# A nanobody against an ArsR-type helix-turn-helix protein

The starting design was a 125-residue nanobody (VHH) that rested CDR2 and CDR3 against a largely helical face of an HTH ArsR-type domain-containing protein. All structures and binding verdicts here are predictions drawn from modelled interfaces, not measurements.

Target sequence: MQQKFKALSSKPRLKLIKKLLEKNEFTCVCELESTIQRDRSVIYRHFKKLERSDLIETRKQGKRVEGKIKHPNKMKKLLKIIEEV

Starting nanobody: QVQLQESGGGLVQAGGSLRLSCAASGRTDTNALVGWFRQAPGKEREFVATIILVLEVAYYTDSVKGRFTISRDNAKNTVYLQMNSLKPDDTAVYYCAAGRDIFAGLVPPEAYDYWGQGTQVTVSS

Structure prediction before any mutation:
């Protein structure tokens, strides 16, 4: 947790997008919390930003919030462009 | 409507630095990309750099990688282009541009819906 807040602030929403693409299904914030090793409230805040930008869709499953990439093929193409040299 | 205003251009010696600013006003909540293009006399407008706002990720043309850094200040609706190690070949009018759809493309000018008036950057040898 040492440098956690600075590392999170660099590209946190990109990390979430990449993880959601790997899952390719509705994924719980709780599952992302353990995988990304960040506080649930931080991940939820990023979910809201991604949802408002129309990059993910969300749903409520009981008391859990889940998210899924809205346009997975378009997002994969975009990520390839960003990572090209 | 979105209005873009560039500032920070000027004359600088080769090897020097400048920071360009692009201040956005109006309906800025719909911007997904803010980028920089440049046009030298007698040449076509060319892509320099863009930032994908929601992802906080930048993309650069090869000739400026490692020398230019694009960033933003959310509080001021402003995007910056920090230009270091400037070369005479960087001399151009620099234009700020904003696009609404990150999937429309990062590089082609047609992906950008709003444009500033431009600011002159002149790099002397």
């Amino acid at each position: 947790m040492q440098q956690k807040f600075k590392a999170l602030s660099s590209k946190p929403r990109l990390k979430l997008i990449k993880k959601l693409l790997e899952k390719n299904e509705f994924t719980c914030v709780c599952e992302l919390e353990s995988t990304i090793q960040r506080d649930r409230s931080v991940i939820y805040r990023h979910f809201k930003k991604l949802e408002r930008s129309d990059l993910i869709e969300t749903r409520k499953q009981g008391k859990r919030v889940e998210g899924k990439i809205k346009h997975p093929n378009k997002m994969k193409k975009l990520l390839k462009i960003i990572e090209e040299v | 409507q979105v209005q873009l205003q560039e500032s920070g251009g000027g004359l600088v010696q080769a090897g020097g630095s400048l920071r360009l600013s692009c201040a956005a006003s109006g309906r800025t909540d719909t911007n997904a990309l803010v980028g920089w293009f440049r046009q030298a006399p007698g040449k076509e407008r060319e892509f320099v750099a863009t930032i994908i706002l929601v992802l906080e990720v930048a993309y650069y043309t090869d000739s400026v990688k490692g020398r230019f850094t694009i960033s933003r200040d959310n509080a001021k609706n402003t995007v910056y282009l920090q230009m270091n190690s400037l070369k005479p070949d960087d001399t151009a009018v620099y234009y700020c541009a904003a696009g609404r759809d990150i999937f429309a493309g990062l590089v082609p000018p047609e992906a950008y819906d709003y444009w500033g008036q431009g600011t002159q950057v002149t790099v002397s040898s």

Residues are numbered sequentially along each chain, not by an antibody scheme. In CDR3, Phe103 lay among target Leu55, His71, Lys74, Met75 and Leu78. Ile102 touched target Leu55 and Leu78, and Leu106 also met target Leu78.

In CDR2, Ile52 leaned on target Leu78 and Ile82, Val57 on target Ile82, and Tyr59 on target Ile81. Val54 sat against target Ser53 and hydrogen-bonded through its backbone to target Arg13. That arginine also formed a salt bridge with the nanobody's Glu56 and lay near its like-charged framework residue Arg72.

Each candidate was built on, and compared with, the incumbent, meaning the best design up to that point.

## The CDR3 aromatic

Under F103W, interaction with the target was predicted to be favoured. Tryptophan kept the phenylalanine's partners, target Leu55, His71, Lys74, Met75 and Leu78, and its larger ring probably covered this mostly nonpolar patch more fully. Ile102 lost target Leu78, but in CDR2 Val54 gained target Lys49, Tyr59 gained target Ile82, and the nanobody's Leu55 met the target's Leu55. This candidate became the incumbent.

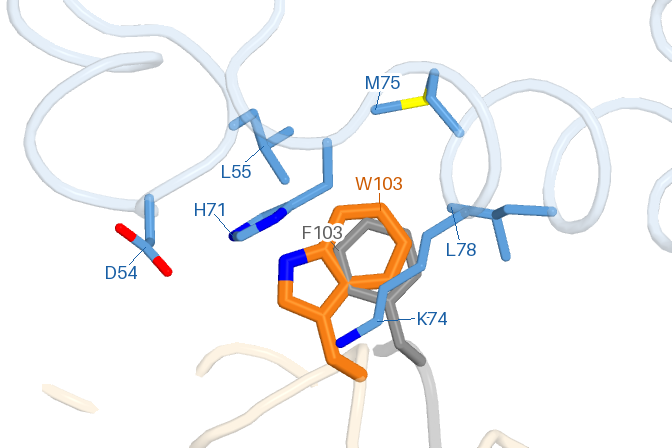
F103W near target Leu55, His71, Lys74, Met75 and Leu78, with the old side chain gray, the new one orange and target residues blue. Dashes in these pictures mark polar contacts in a single prediction; the description keeps to bonds found in a majority of the models.

## The CDR2 tip and Ile102

For V54N, predicted affinity was severely compromised. Val54 had nestled against target Lys49 and Ser53 while its backbone bonded to target Arg13. With asparagine, the nanobody found no reliable placement, suggesting that a polar amide could not replace the valine's nonpolar packing.

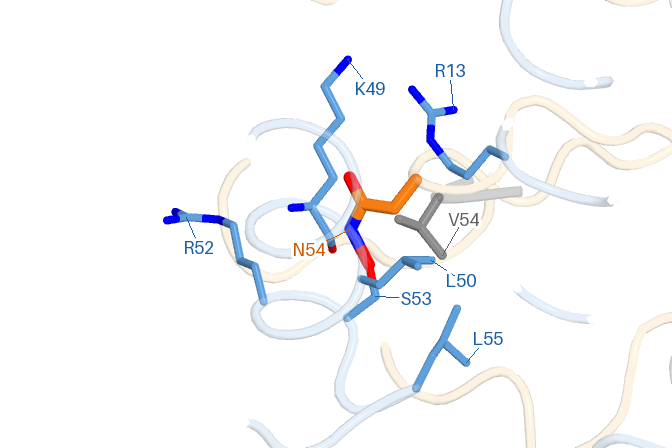
V54N beside target Arg13, Lys49 and Ser53.

Our calculations indicated that V54E/L55Y strongly disfavoured complex formation. Besides replacing Val54, it removed the CDR2 leucine that lay against target Arg13, Leu14 and Leu55. No convincing complex emerged, and the new charge, the bulkier ring or both could have been responsible.

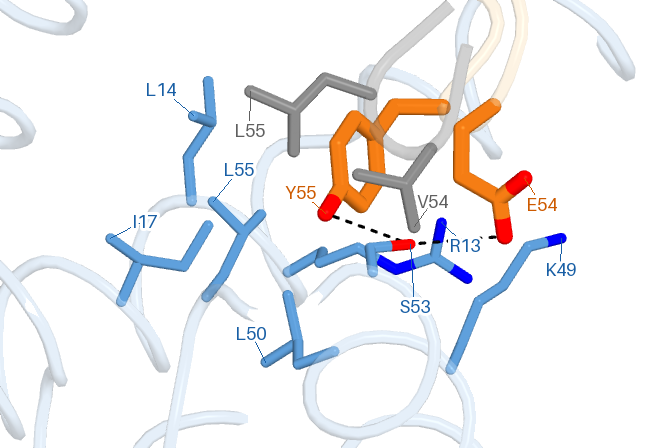
V54E/L55Y near target Arg13, Leu14, Lys49, Ser53 and Leu55.

The V57K candidate was expected to bind far less tightly than the incumbent. Val57 had sat between target Leu14 and Ile82, and with lysine the model settled on no dependable arrangement. A long, charged side chain was probably a poor match for these hydrocarbon neighbours.

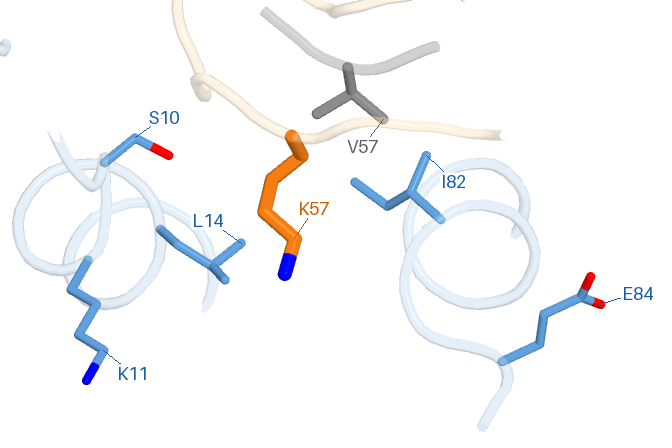
V57K near target Lys11, Leu14 and Ile82.

I102T was predicted to hinder complex formation greatly. This CDR3 isoleucine had touched target Leu55, and the threonine version could not be placed with confidence. Threonine keeps the branching but is smaller and carries a hydroxyl, so nonpolar bulk seemed to matter here.

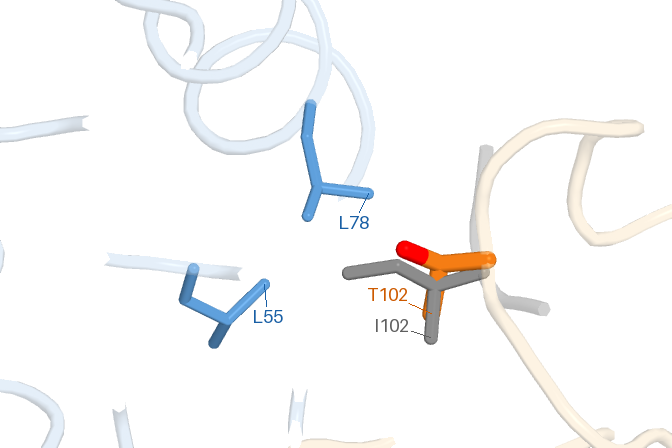
I102T, laid onto the earlier design's pose, near target Leu55 and Leu78.

Under V54E/V57Y, the modelled interaction was heavily disfavoured. The valines had covered target Lys49 and Ser53 on one side and target Leu14 and Ile82 on the other, and without them the pose was uncertain. Glutamate might have suited the nearby positive charges, but no benefit showed in this pairing.

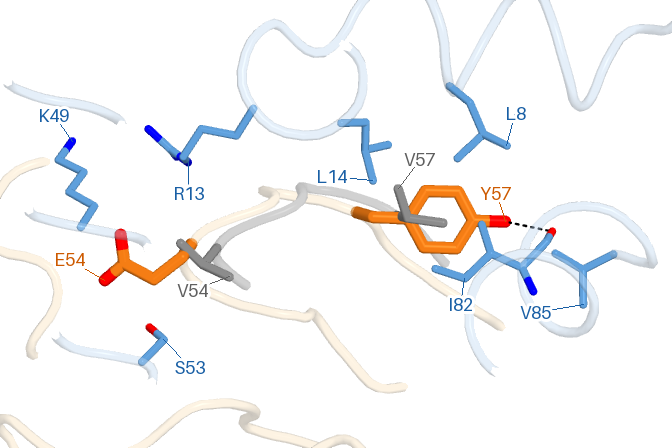
V54E/V57Y near target Arg13, Leu14, Lys49, Ser53 and Ile82.

## CDR2 from Arg13 to the target's C-terminal helix

With Y59D, computed affinity fell sharply. The tyrosine ring had covered target Ile81 and Ile82, whereas aspartate only grazed target Ile81. Trading a broad ring for a short acid beside two isoleucines was the likely cost. The salt bridge from Glu56 to target Arg13 also disappeared.

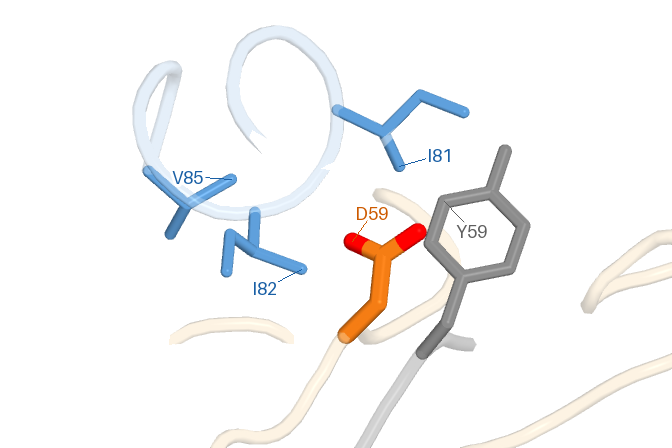
Y59D beside target Ile81, Ile82 and Val85.

Our calculations found E56D roughly neutral toward complex formation. The shorter acid gave up the salt bridge to target Arg13 and merely brushed target Lys11, while framework Arg72 came close to target Arg13. The bridge apparently contributed little, which made it an unlikely explanation for the Y59D result. The incumbent kept Glu56.

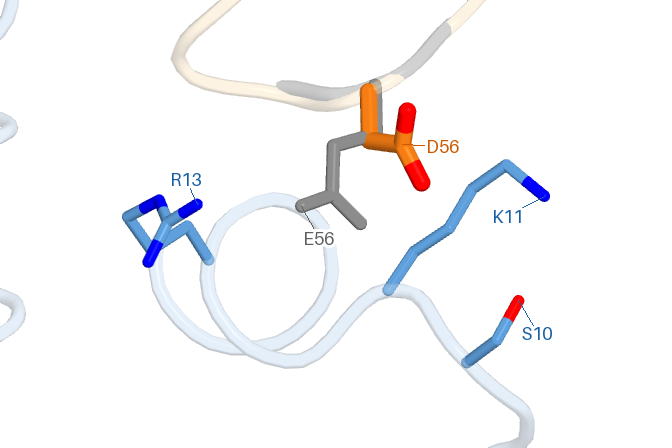
E56D near target Ser10, Lys11 and Arg13.

The V54R/W103F candidate was predicted to bind much more weakly than the incumbent, and it yielded no trustworthy pose. The starting design had managed one with phenylalanine in the patch around target Met75 and Leu78, so suspicion fell mainly on Arg54. It would have brought a large positive side chain toward target Arg13 and Lys49.

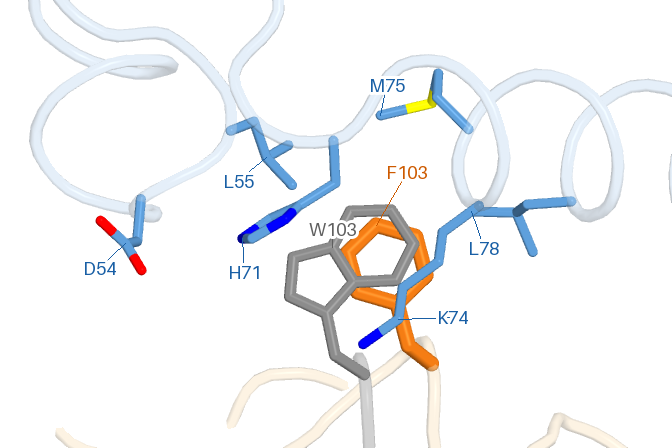
W103F among target Leu55, His71, Lys74, Met75 and Leu78.

V57P/Y59S likely disfavoured complex formation, by a wide computed margin. Proline preserved the valine's contacts with target Leu14 and Ile82. Serine exchanged the tyrosine's packing for a hydrogen bond to the backbone of target Ile81, a residue that Leu106 now also reached. Losing the ring would fit the Y59D result, but proline's backbone constraint could not be excluded.

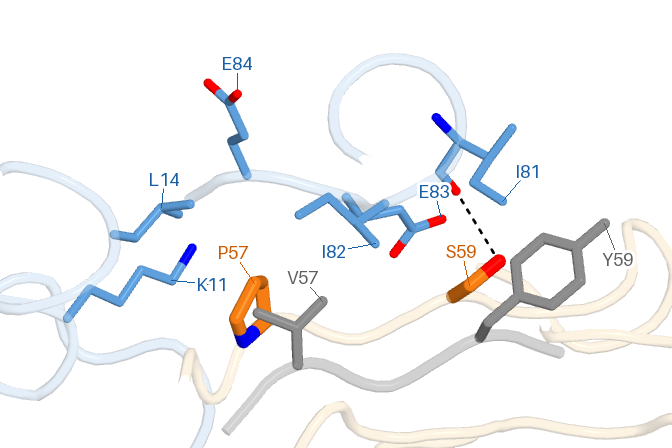
V57P/Y59S near target Leu14, Ile81 and Ile82.

Under L55A/V57T, interaction was predicted to be far poorer, with no well-defined complex. Alanine removed most of the side chain that had met target Arg13, Leu14 and Leu55, and threonine added a hydroxyl where valine had met target Leu14 and Ile82. Both reduced nonpolar surface, though their effects could not be separated.

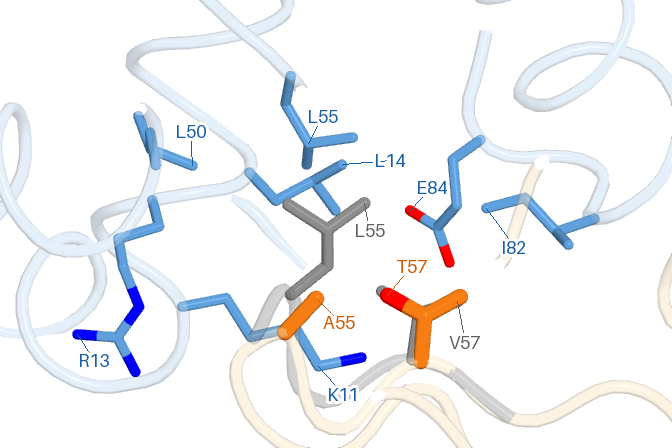
L55A/V57T, laid onto the earlier design's pose, near target Arg13, Leu14, Leu55 and Ile82.

## Around target Leu78

For L106S, predicted affinity was badly compromised. The CDR3 leucine had rested on target Leu78, while serine made no lasting contact. Trp103 also lost target Leu78, and Tyr59 lost target Ile82. A new hydrogen bond from Trp103 to the backbone of target Asp54 did not compensate, suggesting that Leu106 supported the surrounding packing.

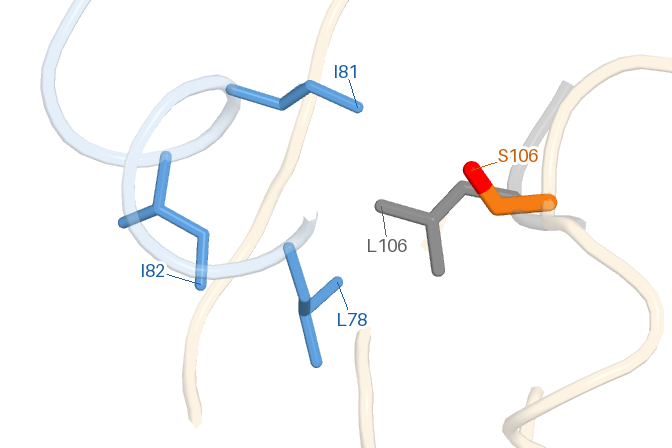
L106S near target Leu78, Ile81 and Ile82.

Our calculations indicated that L106D strongly opposed complex formation. With aspartate replacing the leucine against target Leu78, no credible pose remained. Burying a charge on this hydrophobic helix face was probably costly.

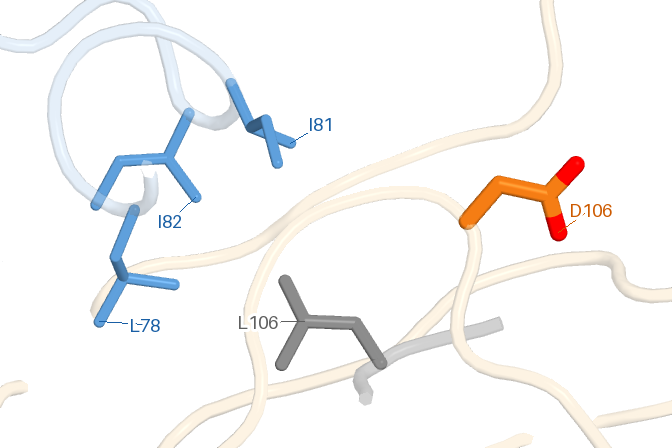
L106D, laid onto the earlier design's pose, near target Leu78, Ile81 and Ile82.

The I52L candidate was expected to bind about as well as the incumbent. Leucine, equally large and nonpolar, maintained this CDR2 position's contact with target Leu78. Val54 lost target Lys49 and the nanobody's Leu55 lost target Leu14, with little apparent consequence. The mutation was not carried forward.

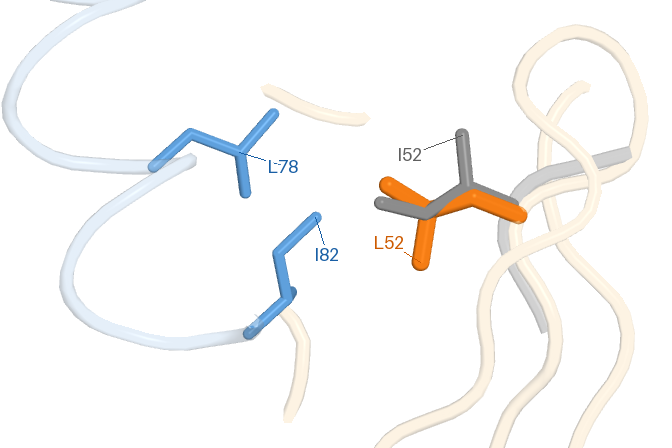
I52L beside target Leu78 and Ile82.

I102M/L106V was predicted to impair complex formation severely. Methionine still reached target Leu55, but the shorter valine scarcely met target Leu78. The nanobody shifted, separating Val54 from target Lys49 and its own Leu55 from target Arg13. Both replacements were hydrophobic, so shape and reach seemed to matter too, although neither was tested alone.

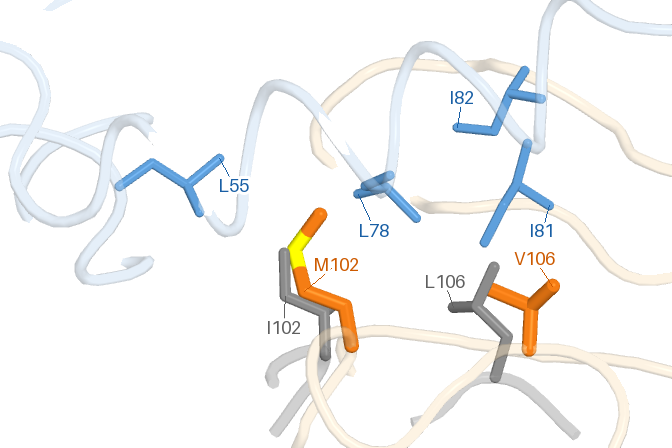
I102M/L106V near target Leu55, Leu78, Ile81 and Ile82.

## CDR1 and CDR2 around target Ser53

Under A32Q/A58P, the modelled interaction was favoured. Ala32 in CDR1 had made no persistent contact, whereas glutamine reached the backbone of target Ser53 with a hydrogen bond. In CDR2, Ala58 had skimmed target Ile82, and proline instead skimmed target Lys11. Val54 gained target Leu55, while Tyr59 lost target Ile82. The new bond, a stiffer CDR2 or both may have helped, and the candidate became the incumbent with both mutations.

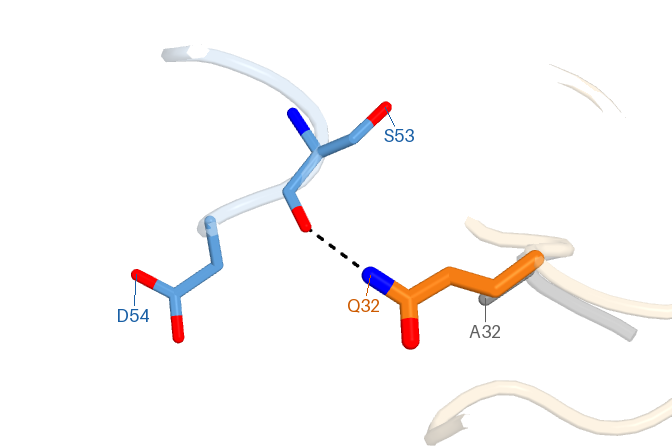
A32Q beside target Ser53 and Asp54.

With V54T, predicted affinity dropped steeply. Threonine retained the backbone hydrogen bond to target Arg13 and the contact with target Ser53, but lost target Lys49 and Leu55. Because it nearly matches valine in shape, swapping a methyl for a hydroxyl gave the clearest hint that this position needed nonpolar character.

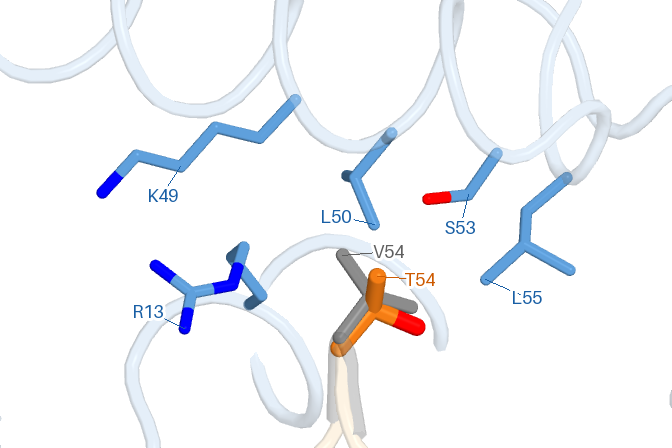
V54T near target Arg13, Lys49, Ser53 and Leu55.

Our calculations indicated that L55F/V57W greatly disfavoured complex formation. The original leucine and valine had both touched target Leu14, and with two aromatics the placement became unreliable. The rings may have been too bulky to share that space, though either alone might have been at fault.

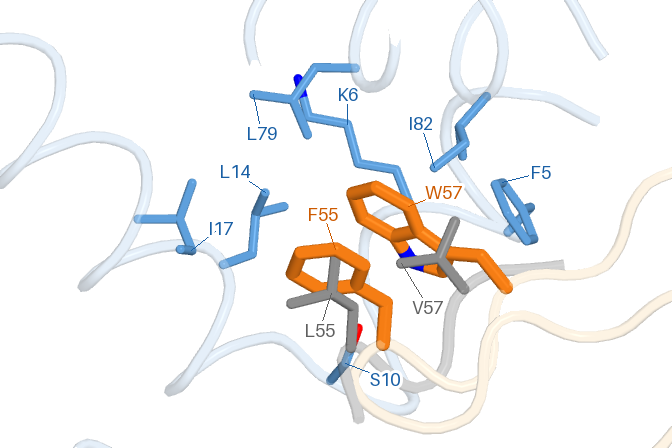
L55F/V57W near target Leu14, Ile17 and Ile82.

The V54T/L55N candidate was expected to bind far less tightly than the incumbent. V54T alone had been costly but had kept a pose. Adding asparagine where leucine had met target Arg13, Leu14 and Leu55 left no clear pose, suggesting that the nanobody's Leu55 made its own nonpolar contribution.

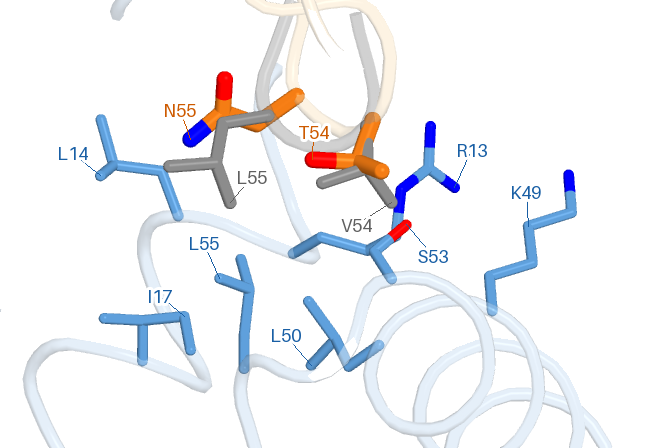
V54T/L55N, laid onto the earlier design's pose, near target Arg13, Leu14, Lys49, Ser53 and Leu55.

## What the target wants from a binder

The best design carried A32Q/A58P/F103W. Its modelled interface was confident, and it was predicted to bind far better than the start.

Final nanobody: QVQLQESGGGLVQAGGSLRLSCAASGRTDTNQLVGWFRQAPGKEREFVATIILVLEVPYYTDSVKGRFTISRDNAKNTVYLQMNSLKPDDTAVYYCAAGRDIWAGLVPPEAYDYWGQGTQVTVSS

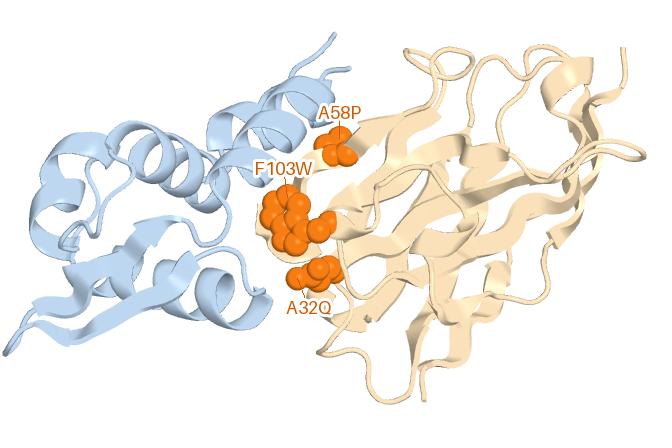
The whole final complex, with the target pale blue, the nanobody pale orange and side chains that differ from the start as orange spheres.

The predictions favoured closely fitted nonpolar side chains. In CDR3, that meant tryptophan at 103 against target His71, Lys74, Met75 and Leu78, with leucine at 106 on target Leu78. Isoleucine at 102 was preferred to threonine, although it was not among the final design's main contacts.

In CDR2, they favoured valine at 54 against target Lys49, Ser53 and Leu55, valine at 57 between target Leu14 and Ile82, and tyrosine at 59 on target Ile81. Leucine at 55 also appeared worth keeping, though it was only ever changed alongside another residue. Position 52 accepted isoleucine or leucine.

Polar residues found a place at the margins. Gln32 bonded to the target's backbone and helped as a pair with Pro58, while position 56 tolerated either acid, even without the salt bridge. The predictions argued against polar or charged replacements at the packing positions, even near target Arg13 and Lys49, and against shortening Leu106 or crowding 55 and 57 with aromatic rings.